# Greasy Patches Among Acids: A Nanobody on an HPt Domain

Some protein surfaces ask for two opposite things at once. This one is a helical face where leucines sit among many glutamates and aspartates. A binder must cover the grease without burying charge badly, and it must answer the acids without losing its grip on the leucines.

The target is an HPt domain-containing protein from Desulfosarcina. HPt domains relay phosphoryl groups in bacterial signalling. No one has measured affinity here: the structures and the outcomes alike are computed predictions.

Target sequence: MNFQELAEELGLEEEDYRELIELFMETGQADLSQLKTALDAGDAETVSRRAHTLCGSSGNMRLMKLHETAKRIELAADDGRLDNLSDDLNALEEGFANIARSLQG

The binder is a nanobody, numbered sequentially along the chain shown.

Starting design: QVQLAETGGGLVQPGGARTLSCAASESTRPFFLMGWYRQAPGKPRELVAEIFGLDLTEYGDSLKGRFTISRDNAANTVNLQMNNLAPEDTALYYCNAGRVRGRKIYEYWGQGTQVTVSS

Structure prediction before any mutation:
Amino acid sequence: MNFQELAEELGLEEEDYRELIELFMETGQADLSQLKTALDAGDAETVSRRAHTLCGSSGNMRLMKLHETAKRIELAADDGRLDNLSDDLNALEEGFANIARSLQG
Amino acid sequence: QVQLAETGGGLVQPGGARTLSCAASESTRPFFLMGWYRQAPGKPRELVAEIFGLDLTEYGDSLKGRFTISRDNAANTVNLQMNNLAPEDTALYYCNAGRVRGRKIYEYWGQGTQVTVSS
């Protein structure tokens, strides 16, 4: 992760971007947990809603791999297709782990 | 300390156009979010348009295409171009800005500028 480069793309100082990313991590990890629970329960509407939130918030932060992965999950859930999302879910989890490591230094 | 000043309101004919402008009194640190909300009498305040960062826009329902938000390169001035105005667009338009500090979001609001679309 190059937080300085991402901050520049948004017109922000790196310190401000880092503070926003920390807030994103708090709410985004909660959204991911709810998405996983809904997927296990077969609740496509909740999967779609949580994925939609992650799609928007990650896009705002210019976290484009997370954004695109969340969008695929949202579209699949909108179509009621929940049965082939394990790779996308793993990609979301890996994305959050990578951000957490970058914040630690 | 941060003061947001809206300009550009007034009376306009149906089908007409207006540009609202908002300038922040402080320029030392960029806002991560700037935008416009509106409130008509007896209705809740609603989002009109907002920009996250320099260019990531979101619009209220049914306003995209008629309304265009833009932000200058300095990131402390935001404009709202409103086209094809109708009486339903009559409202007090508020400038809004967000800044992060110490892992808290601070919101700032202007006093609003009235746009009135006459019949």

In the starting model, CDR1 sets the binder's Arg29 against the target's Glu13, Glu15 and Asp16, and Phe32 against Leu12 and Leu20. CDR2 covers Leu10, Gly11, Asn60, Met61 and Arg62. CDR3 runs along Asp16, Glu19, Leu20, Glu22 and Leu23. The starting design is the first "best design so far", and each step changes whichever design holds that place.

## Step 1: Phe31 to Ile, Asp55 to Ser, Arg103 to Leu

Can three loops take smaller or uncharged side chains? Phe31 in CDR1 only grazes the target's Leu12. Asp55 in CDR2 forms a salt bridge with Arg62. Arg103 in CDR3 pairs with Glu22, and its backbone hydrogen-bonds to Glu19.

Prediction: the trio is predicted to bind far more weakly, so the start remains the best design. The model no longer settles on a trustworthy arrangement. One likely factor is Ser55, which has no charge to offer Arg62.

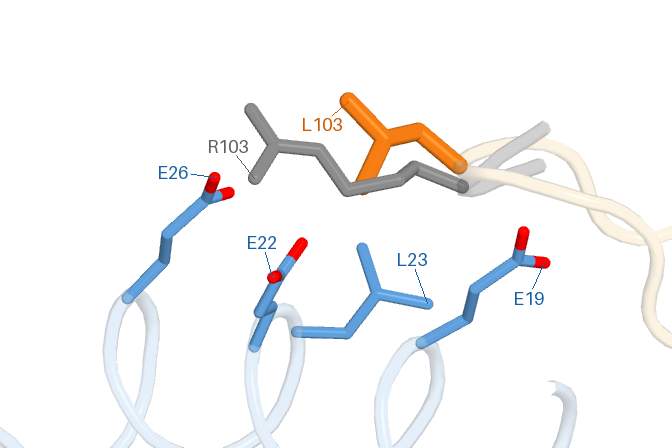
Close-up of Arg103 to Leu, laid onto the earlier design's pose, with the old side chain gray, the new one orange and target residues including Glu19, Glu22 and Leu23 blue. Each close-up shows one of several predicted models, with close polar atoms joined by dashes; the description keeps to bonds found in a majority of the models.

## Step 2: Leu54 to Asp, Leu56 to Gly

What if CDR2 gives up two leucines? Leu54 lies on the target's Leu10 and Gly11 and pairs backbone to backbone with Leu10. Leu56 rests against Asn60.

Prediction: affinity falls by a large margin, and the start is kept. No dependable pose emerges for either residue. Asp54 probably suits this site poorly because it brings negative charge to a surface already rich in acids.

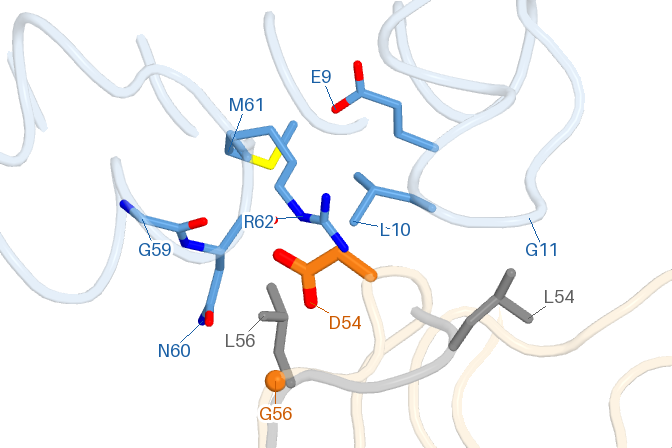
Close-up of Leu54 to Asp and Leu56 to Gly, laid onto the earlier design's pose, near target residues including Leu10, Gly11 and Asn60.

## Step 3: Asp55 to Gln, Ile105 to Thr

Can neutral, polar side chains stand in at two edges of the interface? Asp55 holds the target's Arg62 by a salt bridge, while Ile105 in CDR3 lies against Leu23.

Prediction: the pair is predicted to be deleterious, plainly though not drastically, and the start stays in place. Gln55 makes only slight contact with Glu9 and Arg62, Thr105 only brushes Leu23, and the unchanged Phe52 loses Met61. Glutamine's lack of charge likely costs the pairing with Arg62.

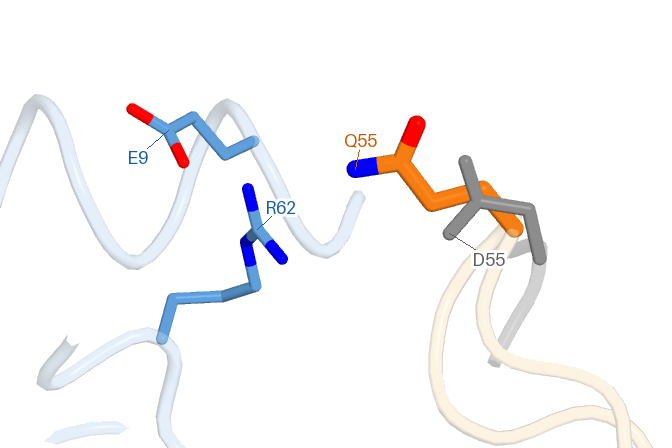
Close-up of Asp55 to Gln beside the target's Glu9 and Arg62.

## Step 4: Val100 to Asn, Arg103 to His

Does the middle of CDR3 tolerate more polarity? Val100 nestles against the target's Asp16, Glu19 and Leu20. Arg103 lies along Glu22 with a salt bridge, and its backbone bonds to Glu19.

Prediction: the modelled interface deteriorates badly, leaving the start as the best design. Neither new residue has a reliable position. Asparagine is probably too polar to replace valine beside Leu20.

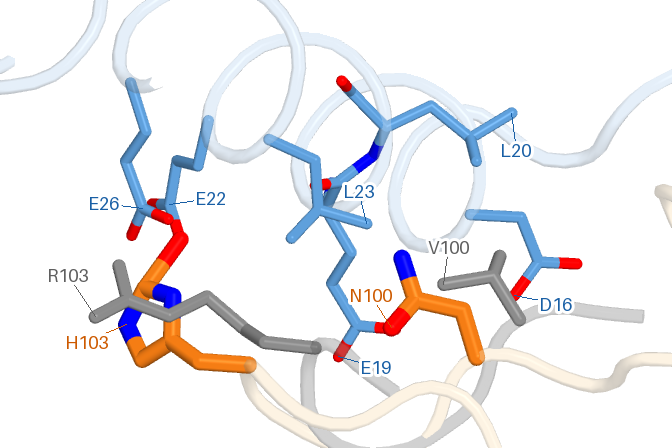
Close-up of Val100 to Asn and Arg103 to His near target residues including Asp16, Glu19, Leu20 and Glu22.

## Step 5: Leu54 to Lys, Leu56 to Asn

The same two CDR2 leucines as in step 2 now become lysine and asparagine. Leu54 covers Leu10 and Gly11 and pairs with Leu10 through its backbone; Leu56 leans on Asn60. Can polar side chains serve here?

Prediction: this version is predicted to bind more tightly, by a plain margin, and becomes the best design so far. Lys54 keeps every contact Leu54 had, and Asn56 gains a hydrogen bond to Asn60. A polar partner for a polar residue is a likely part of the gain, though the two changes are not separated.

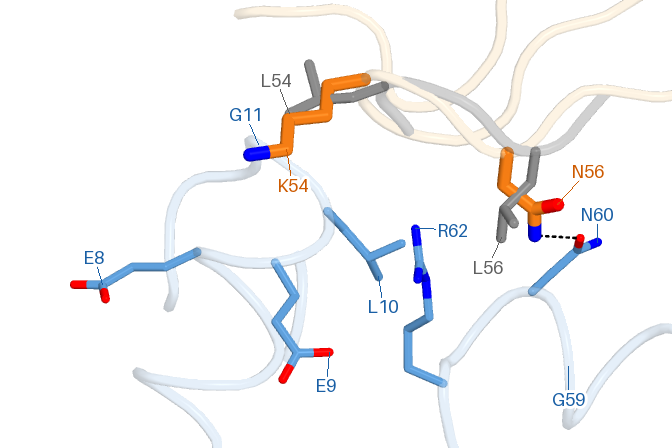
Close-up of Leu54 to Lys and Leu56 to Asn near target residues including Glu9, Leu10, Gly11 and Asn60.

## Step 6: Arg99 to Glu, Gly102 to Arg, Arg103 to Phe

With Lys54 and Asn56 carried forward, how much can CDR3 be rewritten? Arg99 has no steady contact. Gly102 gives a backbone hydrogen bond to the target's Glu19. Arg103 does the same, and also pairs with Glu22.

Prediction: predicted affinity falls sharply, and the step 5 design stays. The model loses its confident placement of the loop. Glu99 may contribute, since it puts a negative charge where a positive one faced an acidic target.

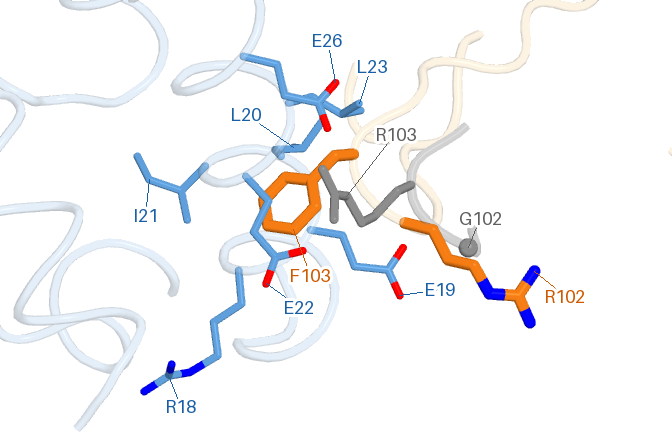
Close-up of Arg103 to Phe and Gly102 to Arg, laid onto the earlier design's pose, near target residues including Glu19, Glu22 and Leu23.

## Step 7: Phe52 to Pro, Gly53 to His

Is the aromatic ring in CDR2 replaceable? Phe52 covers the target's Leu10, Asn60 and Met61, while neighbouring Gly53 just touches Leu10.

Prediction: the double change is predicted to be strongly deleterious, so the step 5 design holds. Neither residue lands in a convincing pose. Proline is smaller and has no aromatic ring, so it probably covers Leu10 and Met61 less well.

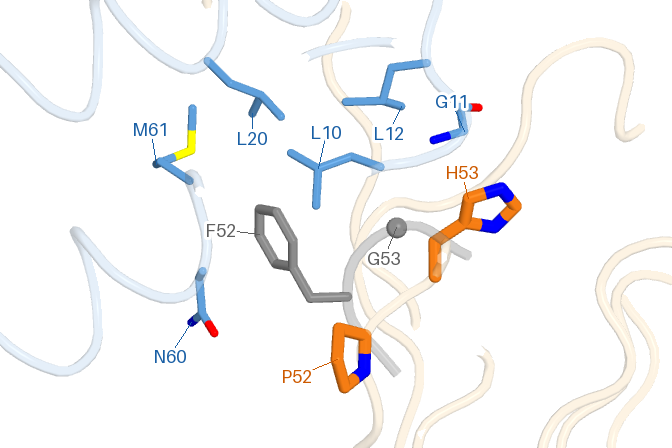
Close-up of Phe52 to Pro and Gly53 to His near target residues including Leu10, Asn60 and Met61.

## Step 8: Phe52 to Gln, Val100 to Tyr

What happens when CDR2 loses a ring and CDR3 gains one? Phe52 spans Leu10, Asn60 and Met61; Val100 fits against Asp16, Glu19 and Leu20.

Prediction: the variant is predicted to bind much more weakly, and the step 5 design is kept. Its contacts cannot be read with confidence. Polar Gln52 is likely a poor cover for Leu10 and Met61; whether Tyr100 also hurts is not isolated.

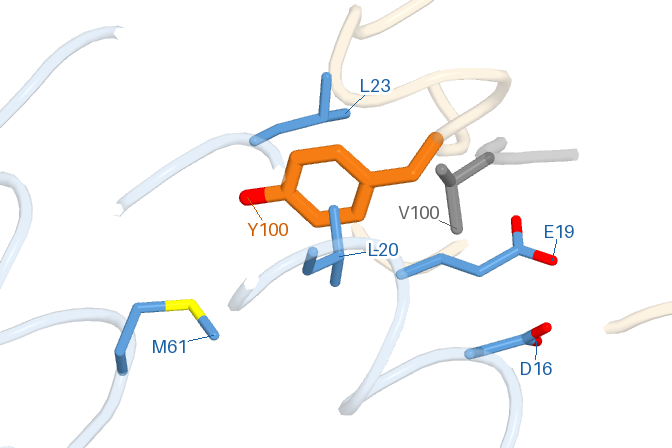
Close-up of Val100 to Tyr, laid onto the earlier design's pose, near target residues including Asp16, Glu19 and Leu20.

## Step 9: Gly53 to Ile, Asp55 to Tyr

Could bulkier side chains fill out CDR2? Gly53 makes slight contact with the target's Leu10, and Asp55 holds Arg62 through a salt bridge.

Prediction: the modelled interface deteriorates greatly; the step 5 design remains the best. No firm pose supports either newcomer. Tyr55 is neutral, so it cannot replace the charge pairing with Arg62, a likely part of the loss.

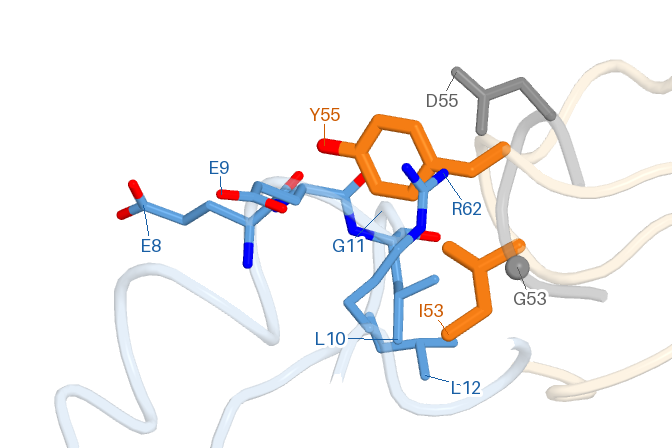
Close-up of Asp55 to Tyr and Gly53 to Ile, laid onto the earlier design's pose, near target residues including Leu10 and Arg62.

## Step 10: Phe32 to Ile, Arg101 to Thr

Will a branched aliphatic side chain do the work of a ring in CDR1? Phe32 sits on the target's Leu12 and Leu20. Arg101, in CDR3, has only marginal contact with Glu19.

Prediction: affinity is predicted to drop a long way, and nothing is carried forward. The variant's placement is uncertain throughout. Isoleucine is greasy but smaller than phenylalanine, so it may cover the two leucines less fully.

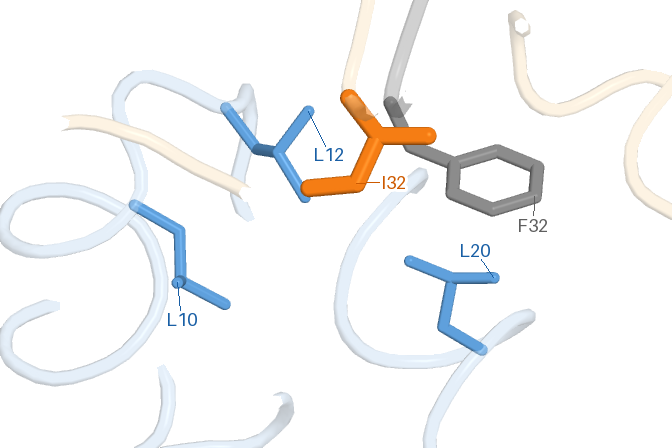
Close-up of Phe32 to Ile beside the target's Leu10, Leu12 and Leu20.

## Step 11: Gly53 to Ala, Asn56 to Gly, Gly102 to Arg

Do small adjustments to CDR2 combine with a large one in CDR3? Gly53 skims Leu10, Asn56 hydrogen-bonds to Asn60, and Gly102 offers its backbone to Glu19.

Prediction: the trio is predicted to bind far more weakly, and the step 5 design stays. Here the contacts are legible. Ala53 reaches Leu10 and Arg102 keeps the backbone bond to Glu19, but Gly56 hardly meets Asn60. Phe52 loses Leu10, and Lys54 trades its backbone pairing with Leu10 for a side-chain bond to the backbone of Glu9. Glycine has no side chain to bond with Asn60, a probable part of the cost.

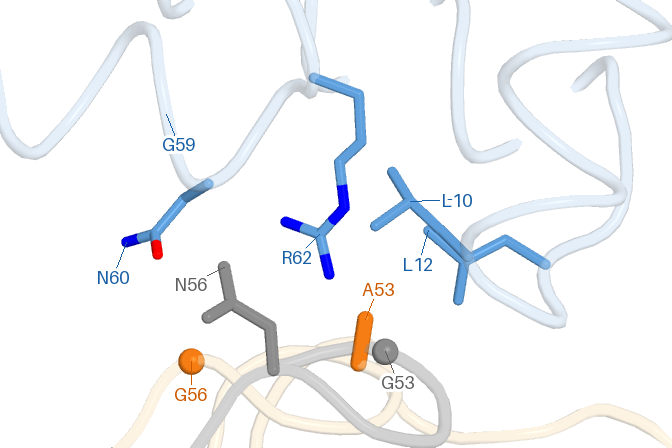
Close-up of Asn56 to Gly and Gly53 to Ala near target residues including Leu10 and Asn60.

## Step 12: Gly102 to Met, Arg103 to Thr, Ile105 to Tyr

Can three CDR3 contacts be exchanged together? Gly102 and Arg103 both bond to the target's Glu19 through their backbones, Arg103 also pairs with Glu22, and Ile105 lies on Leu23.

Prediction: the combination is predicted to be heavily deleterious, so the best design is unchanged. No trustworthy pose remains. Tyr105 is larger and more polar than isoleucine, which may suit Leu23 less well.

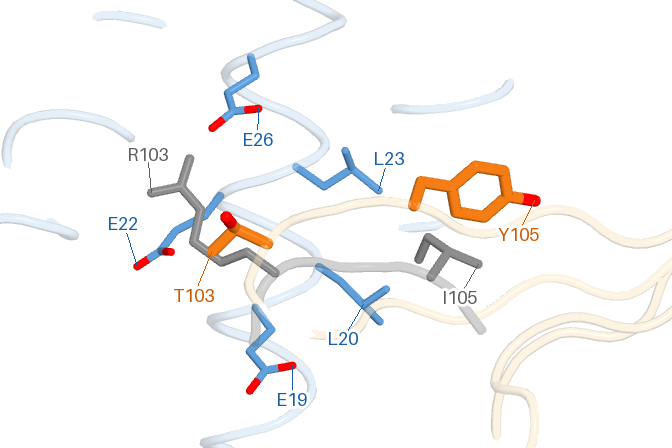
Close-up of Arg103 to Thr and Ile105 to Tyr near target residues including Glu19, Glu22 and Leu23.

## Step 13: Gly53 to Ser, Asp55 to Gln, Gly102 to Thr

Do three modest polar substitutions fare differently? Gly53 touches Leu10 lightly, Asp55 pairs with Arg62, and Gly102 makes its backbone bond to Glu19.

Prediction: predicted affinity falls by a wide margin, and the step 5 design goes on. The model is unsure where the new residues sit. As in step 3, Gln55 lacks the charge that Arg62 seems to call for.

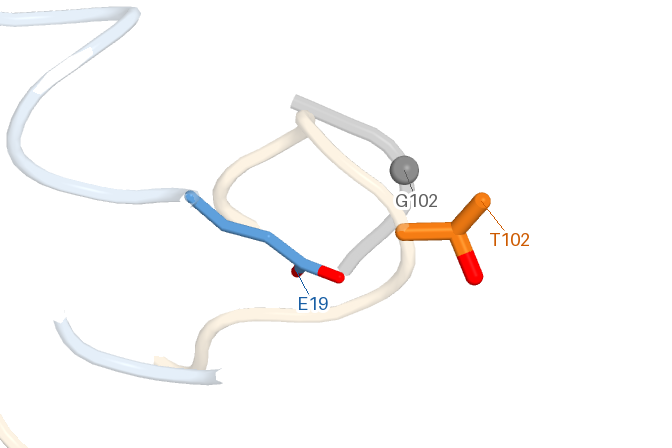
Close-up of Gly102 to Thr beside the target's Glu19.

## Step 14: Lys54 to Ser, Val100 to Arg

What if the positive charge leaves CDR2 and appears in CDR3? Lys54 pairs with Leu10 by its backbone and covers Leu10 and Gly11. Val100 meets Asp16, Glu19 and Leu20.

Prediction: the variant is predicted to bind much more weakly and is set aside. Its pose is not reliable. Arg100 might have been expected to please the acids, but a large charged side chain probably fits poorly beside Leu20.

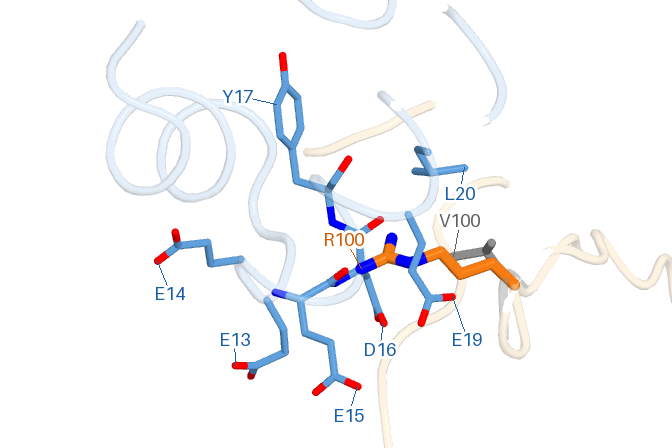
Close-up of Val100 to Arg, laid onto the earlier design's pose, near target residues including Asp16, Glu19 and Leu20.

## Step 15: Phe32 to Trp, Phe52 to His, Gly53 to Ser

Can other aromatic residues take over from two phenylalanines? Phe32 covers Leu12 and Leu20, Phe52 covers Leu10, Asn60 and Met61, and Gly53 barely reaches Leu10.

Prediction: the modelled interface deteriorates severely, and the step 5 design is retained. None of the three settles into a dependable position. Histidine keeps a ring but is more polar, so it is likely a weaker match for Leu10 and Met61.

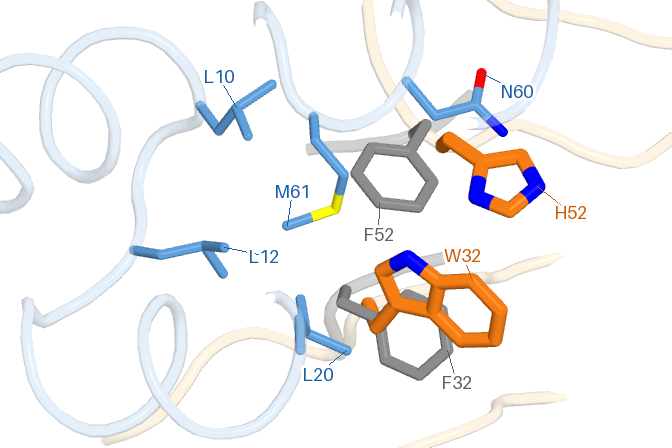
Close-up of Phe52 to His and Phe32 to Trp near target residues including Leu10, Leu12, Leu20 and Met61.

## Step 16: Arg29 to Tyr, Phe52 to His

Histidine returns at position 52, now with a change in CDR1. Does Arg29 need its charge? It forms salt bridges with the target's Glu15 and Asp16; Phe52 lies over Leu10, Asn60 and Met61.

Prediction: this pair is predicted to be strongly deleterious, and the step 5 design stands. Confidence in the complex is lost. Tyr29 has no positive charge to set against the two acids, a likely contributor alongside His52.

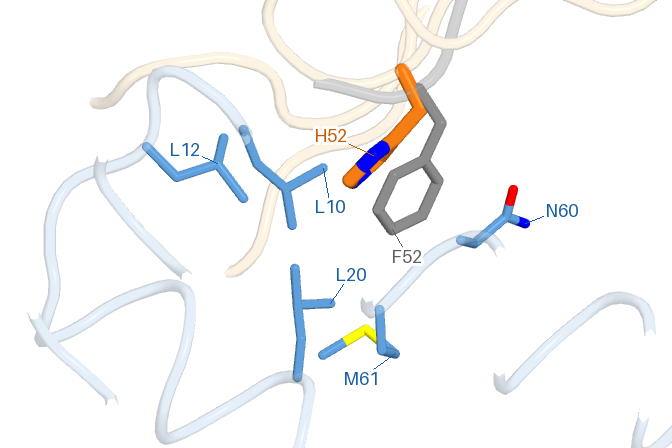
Close-up of Phe52 to His, laid onto the earlier design's pose, near target residues including Leu10, Asn60 and Met61.

## Step 17: Arg29 to Lys, Phe31 to Asn, Phe32 to Leu

Suppose CDR1 keeps its positive charge but loses both rings. Is that enough? Arg29 pairs with Glu15 and Asp16, Phe31 grazes Leu12, and Phe32 sits on Leu12 and Leu20.

Prediction: affinity is predicted to fall steeply, with no change to the best design. No pose is convincing. Since Lys29 preserves the charge, the loss of Phe32's broad ring is a plausible factor, though not an isolated one.

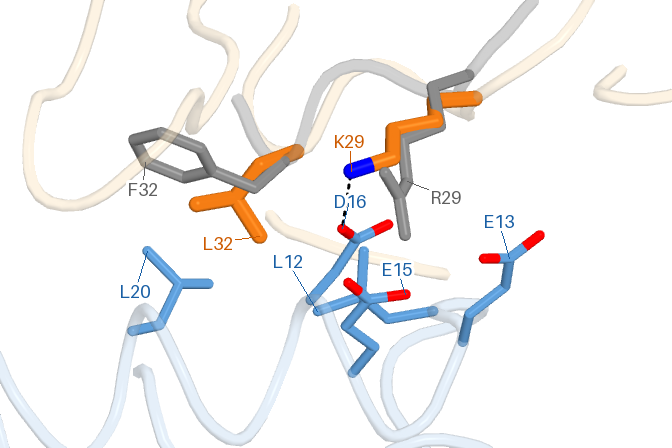
Close-up of Arg29 to Lys and Phe32 to Leu near target residues including Leu12, Glu15, Asp16 and Leu20.

## Step 18: Thr57 to Pro, Gly98 to Lys, Arg103 to Phe

Phe103 comes back from step 6 with different companions. Thr57 in CDR2 and Gly98 near CDR3's start have no steady contact. Arg103 bonds to Glu19 by its backbone and pairs with Glu22. Can a ring replace that charge?

Prediction: the trio is predicted to bind more tightly, by a plain margin, and becomes the best design so far. Phe103 keeps the backbone bond and lies against both Glu19 and Glu22, while Pro57 and Lys98 still make no steady contact. The contacts do not fully explain the gain, because a salt bridge is lost; the ring's broader contact may compensate.

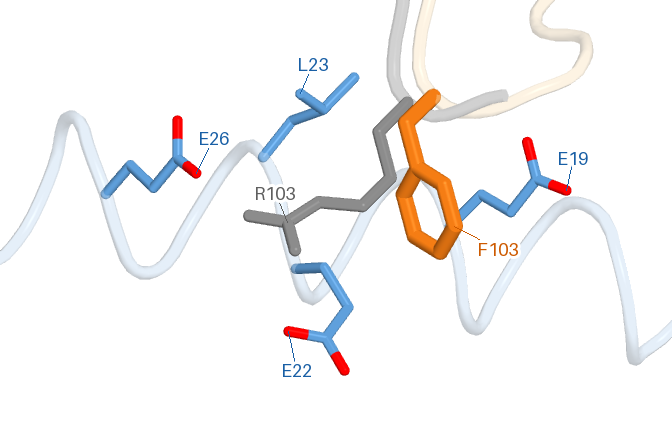
Close-up of Arg103 to Phe near target residues including Glu19, Glu22 and Leu23.

## The design that comes out on top

The step 18 design is the overall best, with predicted affinity far above the start. It carries Lys54, Asn56, Pro57, Lys98 and Phe103, and its modelled interface earns moderate confidence.

Final design: QVQLAETGGGLVQPGGARTLSCAASESTRPFFLMGWYRQAPGKPRELVAEIFGKDNPEYGDSLKGRFTISRDNAANTVNLQMNNLAPEDTALYYCNAKRVRGFKIYEYWGQGTQVTVSS

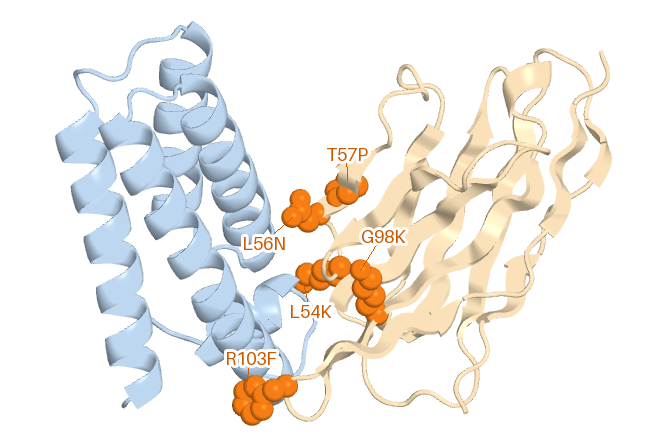
The whole final complex, with the target pale blue, the binder pale orange and the side chains that differ from the start shown as orange spheres.

## What this target wants from a binder

The predictions favor a greasy core with charges matched around it. Phe32 over Leu12 and Leu20, and Phe52 over Leu10, Asn60 and Met61, are best left as phenylalanine: every replacement tried fares far worse, though always alongside other changes. Val100 beside Leu20 and Ile105 beside Leu23 also look best small to medium and greasy.

Around that core, charge should answer charge. Arg29 faces Glu15 and Asp16, and Asp55 faces Arg62; no substitute for either does well in the combinations tried. At position 54, lysine appears in both improved designs, while aspartate and serine appear in weaker ones. At position 56, asparagine suits Asn60, and glycine gives that contact up.

Gly102 is best kept, since each larger residue there comes with a large predicted loss, even where the backbone bond to Glu19 survives. Gly53 follows the same pattern. Position 103 is the subtle one: phenylalanine accompanies both a gain and a loss, so its value depends on its companions.

What to avoid, then, is polarity against the leucines, extra negative charge near the acids, and a neutral residue opposite Arg62. Because most changes came in groups, these are leanings in the predictions, to be tested one residue at a time.